Mutations in a minibinder against an RNA 2',3'-cyclic phosphodiesterase

This site on the Boseongicola RNA 2',3'-cyclic phosphodiesterase posed a problem of mixed chemistry. Positively charged arginines lay beside aromatic and aliphatic side chains, so a binder had to cover nonpolar surface without leaving buried charges unpaired.

Target sequence: MRLFLGIDLPDTLRGALEGLQKGLPPGRPVPWENFHLTLVFLGDVPEPLTDELDLALDGMRFCLPPITLSGLGQFGSASPRAIWVGVTPLPPLEALHRRLANAARRVGCDIPSRRFVPHVTLTRFARDTVDPIAVARAFEKRGRVELPAFQPYALTLFRSHLRTDGPVYEPLADYPITPDPTI

Starting binder sequence: MYESDRELFRAVIDEAIEALERGDIERAEELGDIILWWLMDGAQSSPELERLFAAALRSGHPRFVEEIVEDAEDGENGDFLKRIWRRVRAAR

In silico complex, binder last:
């Protein structure tokens, strides 16, 4: 199964994200139902390892403060490939990412070390289909993007299904997240 | 990858190879965009990508691969794709 661990977003934020998409250059906008924050991509996981990962995650305790979607960014500079919204505060998200990646490795998942850039993708572009100046103008026109903070209450294990018209995400399990005691 | 997802991945790779071999670059790029989307989302298959990258080299279209590798740099598979491309070029 192609799996990832992420945070599902509340409907009010999904509506705000959809609103942000309207002012961007056209591309392949992320559908309402697919908006998410990825914490760890697990890749292709055999079912026995999925069961072991589920047991390991059930034995863990997760904590996050309220998180905020803020700031527009992009992948690809000369040929923009994606536009996304950043996620703060970074330190607790980085710590959770490392804990989850290490837990996945301990059960036998092959998780590469990479820089963690938490984000919510708004739209993707085919190669050379959007003017980088138009993207820069869209960012400048919006100024500082900041959405209302929300309290995450669950970590979700998602299965990703390949489709030629975009992935379909199936929630498989939830693991409780409690508020950070410092907030 | 499950059997149905693996079959779809292979089918799109096979069609992209065929498009490259017949010189239909517009079709190859359309399929390459679907492949890139999956690669950015963490999908991978070393044998299938090696086949695709080798076919692009063989047909005289290295830019097809270079753009995928460059575009995926910030995605889940950035370093993996660079390693495959390096290996395929070295074996030419």
């Amino acid at each position: 199964m192609r799996l990832f661990l992420g945070i599902d977003l509340p409907d009010t934020l999904r509506g705000a994200l959809e609103g942000l998409q309207k002012g961007l250059p056209p591309g392949r906008p992320v559908p309402w139902e697919n908006f998410h924050l990825t914490l760890v991509f697990l890749g292709d996981v055999p079912e026995p390892l999925t069961d072991e990962l589920d047991l390991a995650l059930d034995g863990m305790r997760f904590c996050l403060p309220p998180i905020t979607l803020s700031g527009l960014g992009q992948f690809g500079s000369a040929s923009p490939r994606a536009i996304w919204v950043g996620v703060t505060p970074l330190p607790p998200l980085e710590a959770l990412h490392r804990r989850l990646a290490n837990a996945a490795r301990r059960v036998g998942c092959d998780i590469p070390s990479r820089r963690f850039v938490p984000h919510v993708t708004l739209t993707r572009f085919a190669r050379d289909t959007v003017d980088p100046i138009a993207v820069a103008r869209a960012f400048e026109k919006r100024g500082r993007v900041e959405l209302p903070a929300f309290q995450p209450y669950a970590l979700t294990l998602f299965r990703s299904h390949l489709r030629t018209d975009g992935p379909v995400y199936e929630p498989l399990a939830d693991y409780p997240i409690t508020p950070d005691p410092t907030i | 990858m499950y059997e149905s997802d693996r079959e779809l991945f292979r089918a799109v790779i096979d069609e992209a190879i065929e498009a490259l071999e017949r010189g239909d670059i517009e079709r190859a790029e359309e399929l390459g965009d679907i492949i890139l989307w999956w690669l950015m989302d963490g999908a991978q298959s070393s044998p299938e990508l090696e086949r695709l990258f080798a076919a692009a080299l063989r047909s005289g279209h290295p830019r097809f691969v270079e753009e995928i590798v460059e575009d995926a740099e910030d995605g889940e598979n950035g370093d993996f794709l660079k390693r495959i491309w390096r290996r395929v070029r070295a074996a030419r």

All structures described here were computed, and every gain, loss or tie was a calculated estimate, not a measurement. Each step mutated the working design, meaning the best version of the 92-residue binder so far, and was compared with it.

1. Alanine in place of Gly75, with proline in place of Glu76, was predicted to strengthen binding greatly. The starting binder could not be placed reliably, whereas both new loop residues rested against target Phe75, and the Ala75 backbone hydrogen-bonded to target Arg115. Either mutation may have helped by stiffening the loop. Both were carried forward.

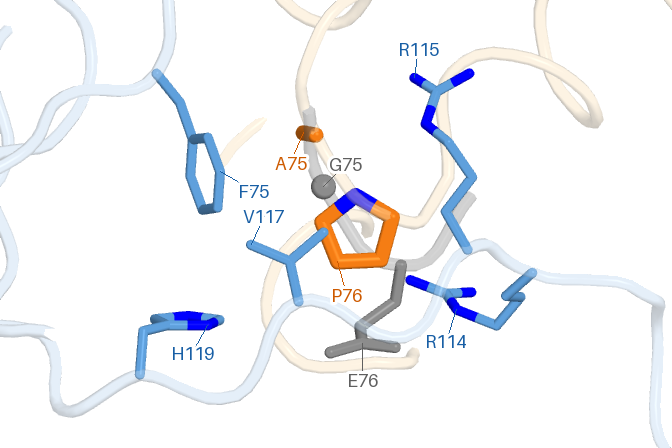
Proline in place of Glu76 and alanine in place of Gly75, with the old binder overlaid on the new pose, old side chains gray, new ones orange, and target Phe75, Arg114, Arg115, Val117 and His119 blue. Only one of the repeated predictions is pictured each time, with dashes for its possible hydrogen bonds; the text goes by what most predictions agree on, which may be fewer bonds.

2. Aspartate in place of Glu67, with asparagine in place of Asp74, underperformed badly in silico and was discarded. Position 67 kept its salt bridge to target Arg127, but position 74 lost its contact with target Phe75 and its hydrogen bond to the target's Gly76 backbone, and the binder shifted. This suggested the loop mutation was costlier, though neither was tested alone.

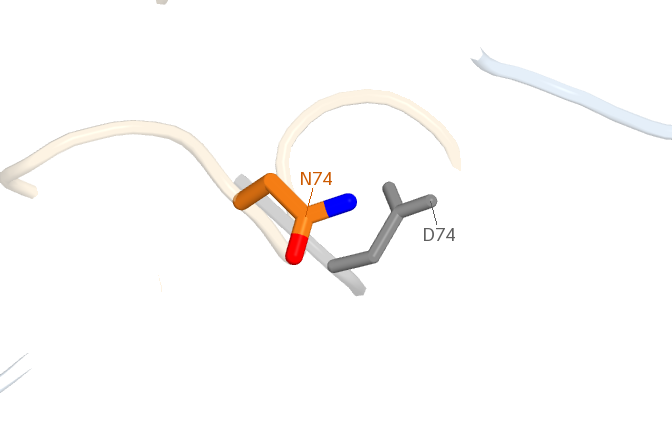
Asparagine in place of Asp74, with the old binder overlaid on the new pose.

3. Tyrosine in place of Trp37, with glutamate in place of Gly42, left predicted binding about level. Tyrosine kept target Arg124 but exchanged Arg28, Phe125 and Ala126 for Gly166 and Pro167. Where glycine had made little contact, glutamate paired with target Arg2, lay against Phe41 and hydrogen-bonded to Ser160 and Tyr169. Gains and losses may have cancelled, and neither mutation was kept.

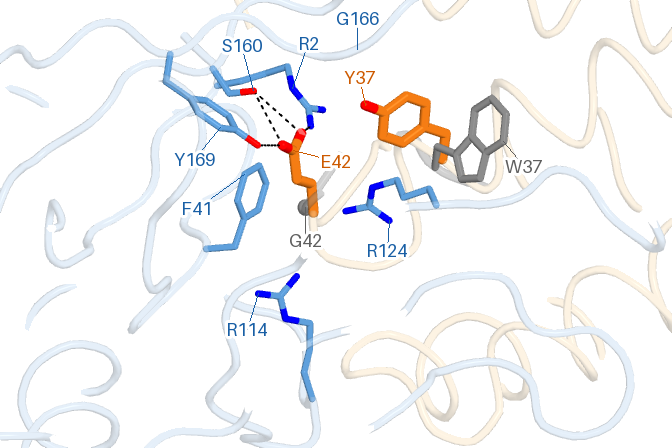
Tyrosine in place of Trp37 and glutamate in place of Gly42, with target Arg2, Phe41, Arg124, Ser160 and Tyr169.

4. Lysine in place of Trp38, with aspartate in place of Ala75, was predicted to weaken binding severely. Trp38 had covered target Leu162, Arg163 and Thr164, and Ala75 had met target Phe75. The variant, which was dropped, had no dependable placement, perhaps because both packing positions now carried charges.

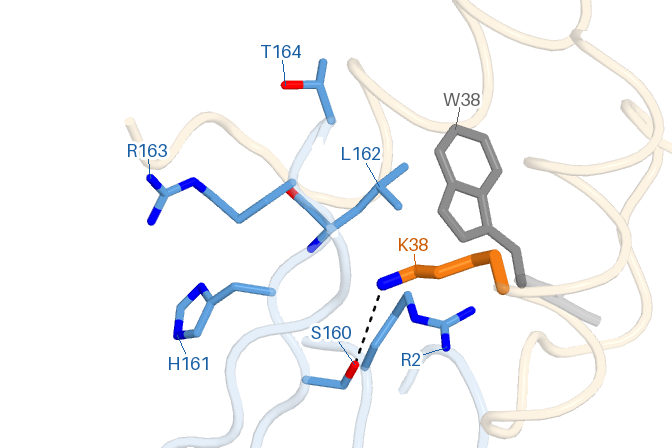
Lysine in place of Trp38, with target Leu162, Arg163 and Thr164.

5. With leucine in place of Asp5 and lysine in place of Glu70, the binder greatly underperformed in silico. Leucine still touched target Leu162 but could not hydrogen-bond to its backbone as aspartate had. The charge reversal at position 70 removed a salt bridge to target Arg127. Either loss could have mattered, and both acids stayed.

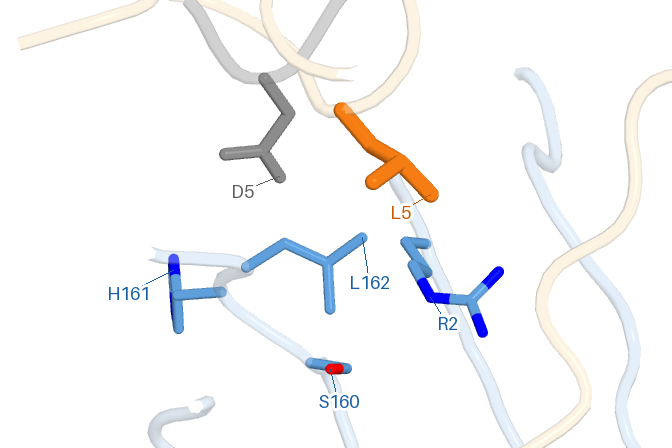
Leucine in place of Asp5, with target His161 and Leu162.

6. Glutamate in place of Leu36 was predicted to weaken binding sharply and was rejected. Leucine, on the second helix, had lain against target Arg81, which glutamate only grazed despite its complementary charge. The binder shifted, and its Ala75 left target Phe75. Nonpolar packing here apparently helped to seat the binder.

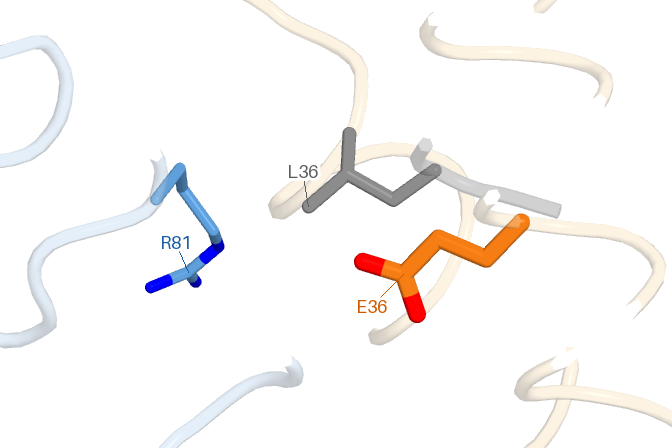
Glutamate in place of Leu36, with target Arg81.

7. Methionine in place of Trp38, with aspartate in place of Met40, underperformed by a wide margin in silico. Met38 reached target Leu162 and Thr164 but lacked tryptophan's packing and hydrogen bond with Arg163. Position 40 made little contact before or after, so aspartate may have brought in a poorly paired charge. Neither mutation was retained.

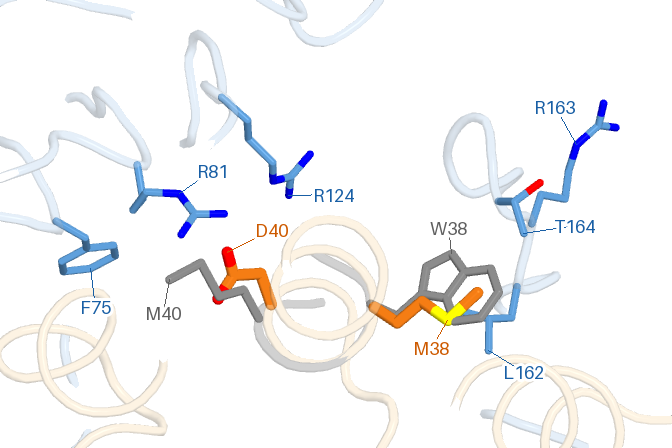
Methionine in place of Trp38 and aspartate in place of Met40, with target Phe75, Arg124, Leu162, Arg163 and Thr164.

8. Tryptophan in place of Ala75 was predicted to weaken binding. It preserved alanine's contacts and added target Arg81, but binder Leu36 lost that arginine, and binder Asp71 lost its backbone hydrogen bond to target Gly76. The large ring probably crowded its neighbours. Alanine remained.

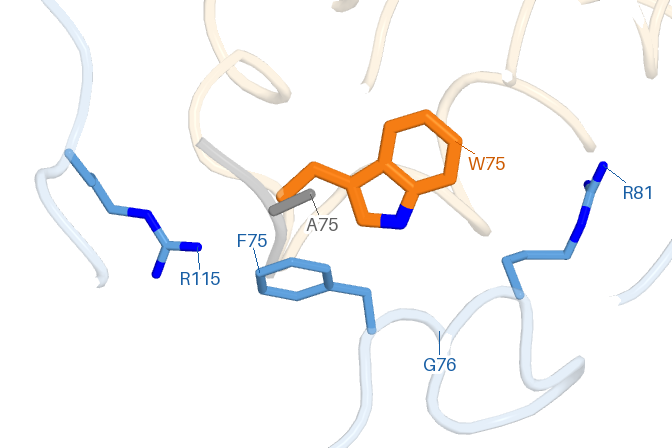
Tryptophan in place of Ala75, with target Phe75, Gly76, Arg81 and Arg115.

9. Phenylalanine in place of Asn77 far outperformed the working design in silico and was carried forward. Asparagine had only brushed target Arg114, whereas the ring packed against both Arg114 and Phe75. Binder Pro76 left target Phe75, while binder Met40 settled against that residue, Ala82 and Arg124. An aromatic face suits both another ring and an arginine, which plausibly explained the gain.

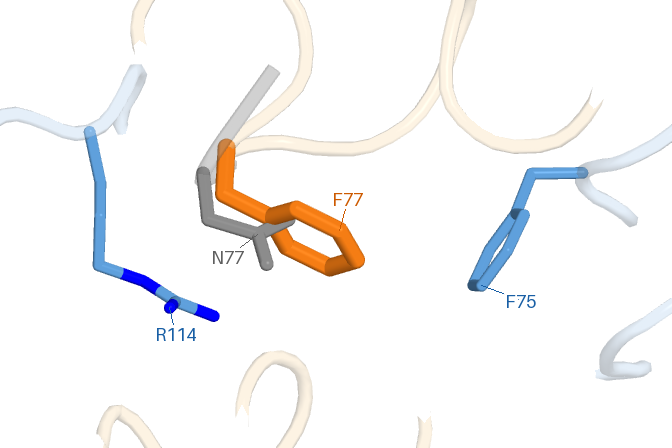
Phenylalanine in place of Asn77, with target Phe75 and Arg114.

10. Glutamine in place of Ala43, with tyrosine in place of Pro76, was predicted to weaken binding greatly. Glutamine gained a hydrogen bond to target Arg2. Tyrosine met target Phe41 but gave up proline's packing on Arg114 and Val117 and its backbone hydrogen bond with Arg115, suggesting an altered loop shape. The pair was set aside.

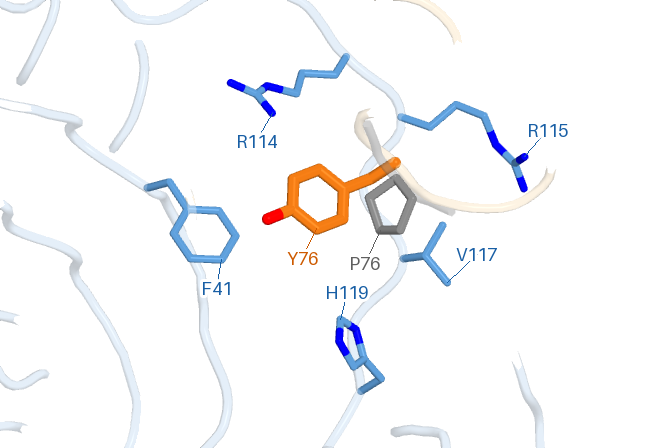
Tyrosine in place of Pro76, with target Phe41, Arg114, Arg115 and Val117.

11. A variant with isoleucine in place of Trp37 and leucine in place of Gln44 underperformed in silico and was dropped. The smaller isoleucine held target Arg28 and Arg124 but lost Phe125 and Ala126. Leucine could not reproduce glutamine's hydrogen bonds to target Ser113 and Arg114. Binder Asp41 also switched its salt bridge from target Arg124 to Arg2, further obscuring each mutation's share.

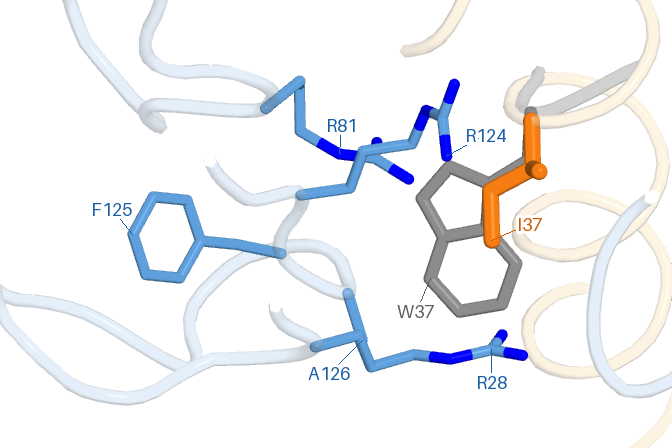
Isoleucine in place of Trp37, with target Arg28, Arg124, Phe125 and Ala126.

12. Aspartate in place of Pro76, with asparagine in place of Asp79, was predicted to weaken binding severely. Asp76 gained a salt bridge to target Arg114 but lost Val117, and binder Gln44 lost its hydrogen bonds. Position 79 stayed marginal. The new charge pair seemingly could not replace proline's shape, although an effect from position 79 remained possible. The working design stood.

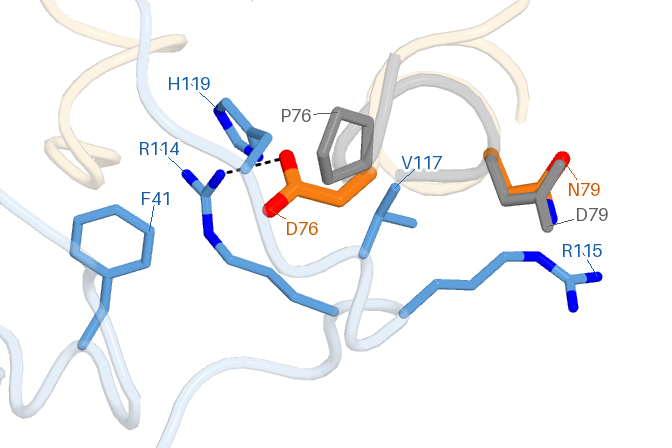
Aspartate in place of Pro76 and asparagine in place of Asp79, with target Arg114, Arg115 and Val117.

13. With leucine in place of Asp71 and aspartate in place of Phe77, the binder underperformed heavily in silico. Leucine forfeited salt bridges to target Arg81 and Arg127 and the backbone bond to Gly76. Asp77 lost target Phe75 and scarcely reached Arg114. The binder shifted, probably because two anchors went at once, and neither mutation was kept.

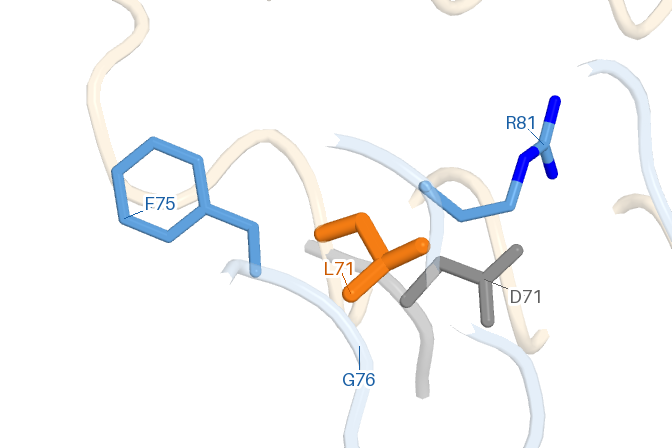
Leucine in place of Asp71, with target Phe75, Gly76 and Arg81 and the old binder overlaid on the new pose.

14. Threonine in place of Asp71 was predicted to weaken binding and was rejected. Like leucine, it touched target Arg81 but lost the salt bridges and the bond to target Gly76. Polarity alone appeared insufficient where a carboxylate had linked two arginines.

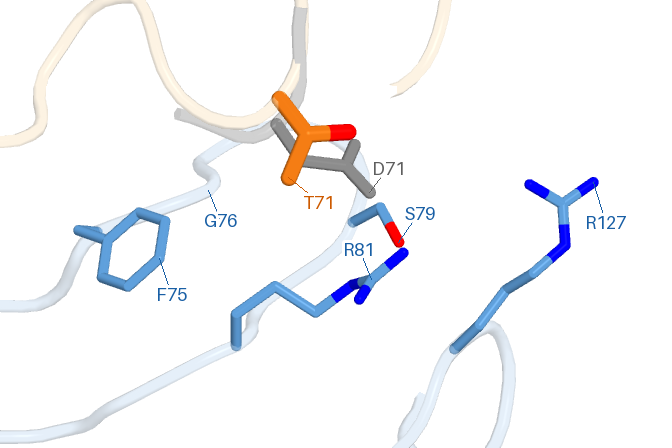
Threonine in place of Asp71, with target Gly76, Arg81 and Arg127.

15. Asparagine in place of Met1, with phenylalanine in place of Gln44, underperformed in silico and was not adopted. Neither residue at position 1 made lasting contact. Phe44 still lay against target Pro112 and Arg114 but lacked glutamine's hydrogen bonds to Ser113 and Arg114, a loss shared with step 11 and the likelier cause.

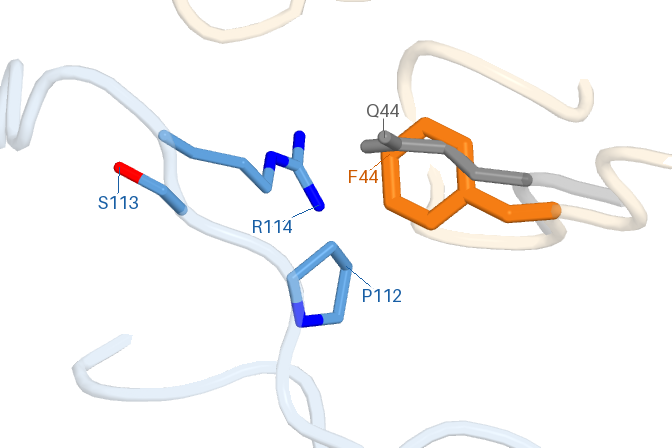
Phenylalanine in place of Gln44, with target Pro112, Ser113 and Arg114.

16. Arginine in place of Trp38 was predicted to weaken binding sharply. It kept target Leu162, lost Arg163 and Thr164, and brought a positive charge near target Arg2. Reduced packing, compounded by repulsion, probably explained the result, consistent with the earlier methionine and lysine variants. Tryptophan stayed.

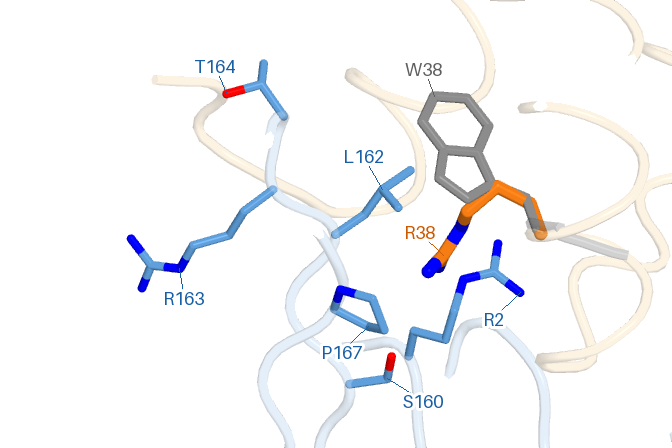
Arginine in place of Trp38, with target Arg2, Leu162, Arg163 and Thr164.

The best design overall came from step 9. It carried Ala75, Pro76 and Phe77 and far outperformed the starting binder in silico.

Final binder sequence: MYESDRELFRAVIDEAIEALERGDIERAEELGDIILWWLMDGAQSSPELERLFAAALRSGHPRFVEEIVEDAEDAPFGDFLKRIWRRVRAAR

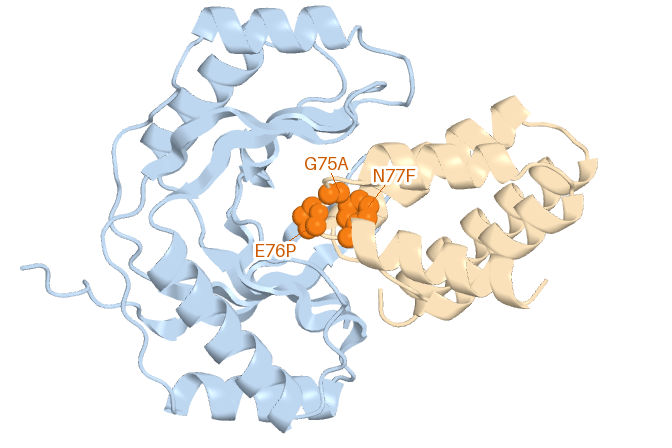
The final complex, with the target pale blue, the binder pale orange and side chains that differ from the start as orange spheres.

The predictions favored a binder loop fitted to target Phe75, Arg114 and Arg115, with a small side chain at position 75, proline at 76 and an aromatic ring at 77. On the binder's second helix, they favored nonpolar Leu36 and the broad ring of Trp38, with Trp37 and Met40 adding packing. The preferred polar residues had specific partners: binder Asp71 with target Arg81 and Arg127, binder Gln44 with target Ser113 and Arg114, and binder Asp5 with the target's Leu162 backbone. Support for positions 5, 37, 40, 44 and 76 was less direct, since they changed only in paired mutations.

The predictions argued against bulk at position 75, positive charge at 38, and removing acids that already had partners. They also disfavored trading packing residues for acids: despite the site's many arginines, every variant that did so fared much worse.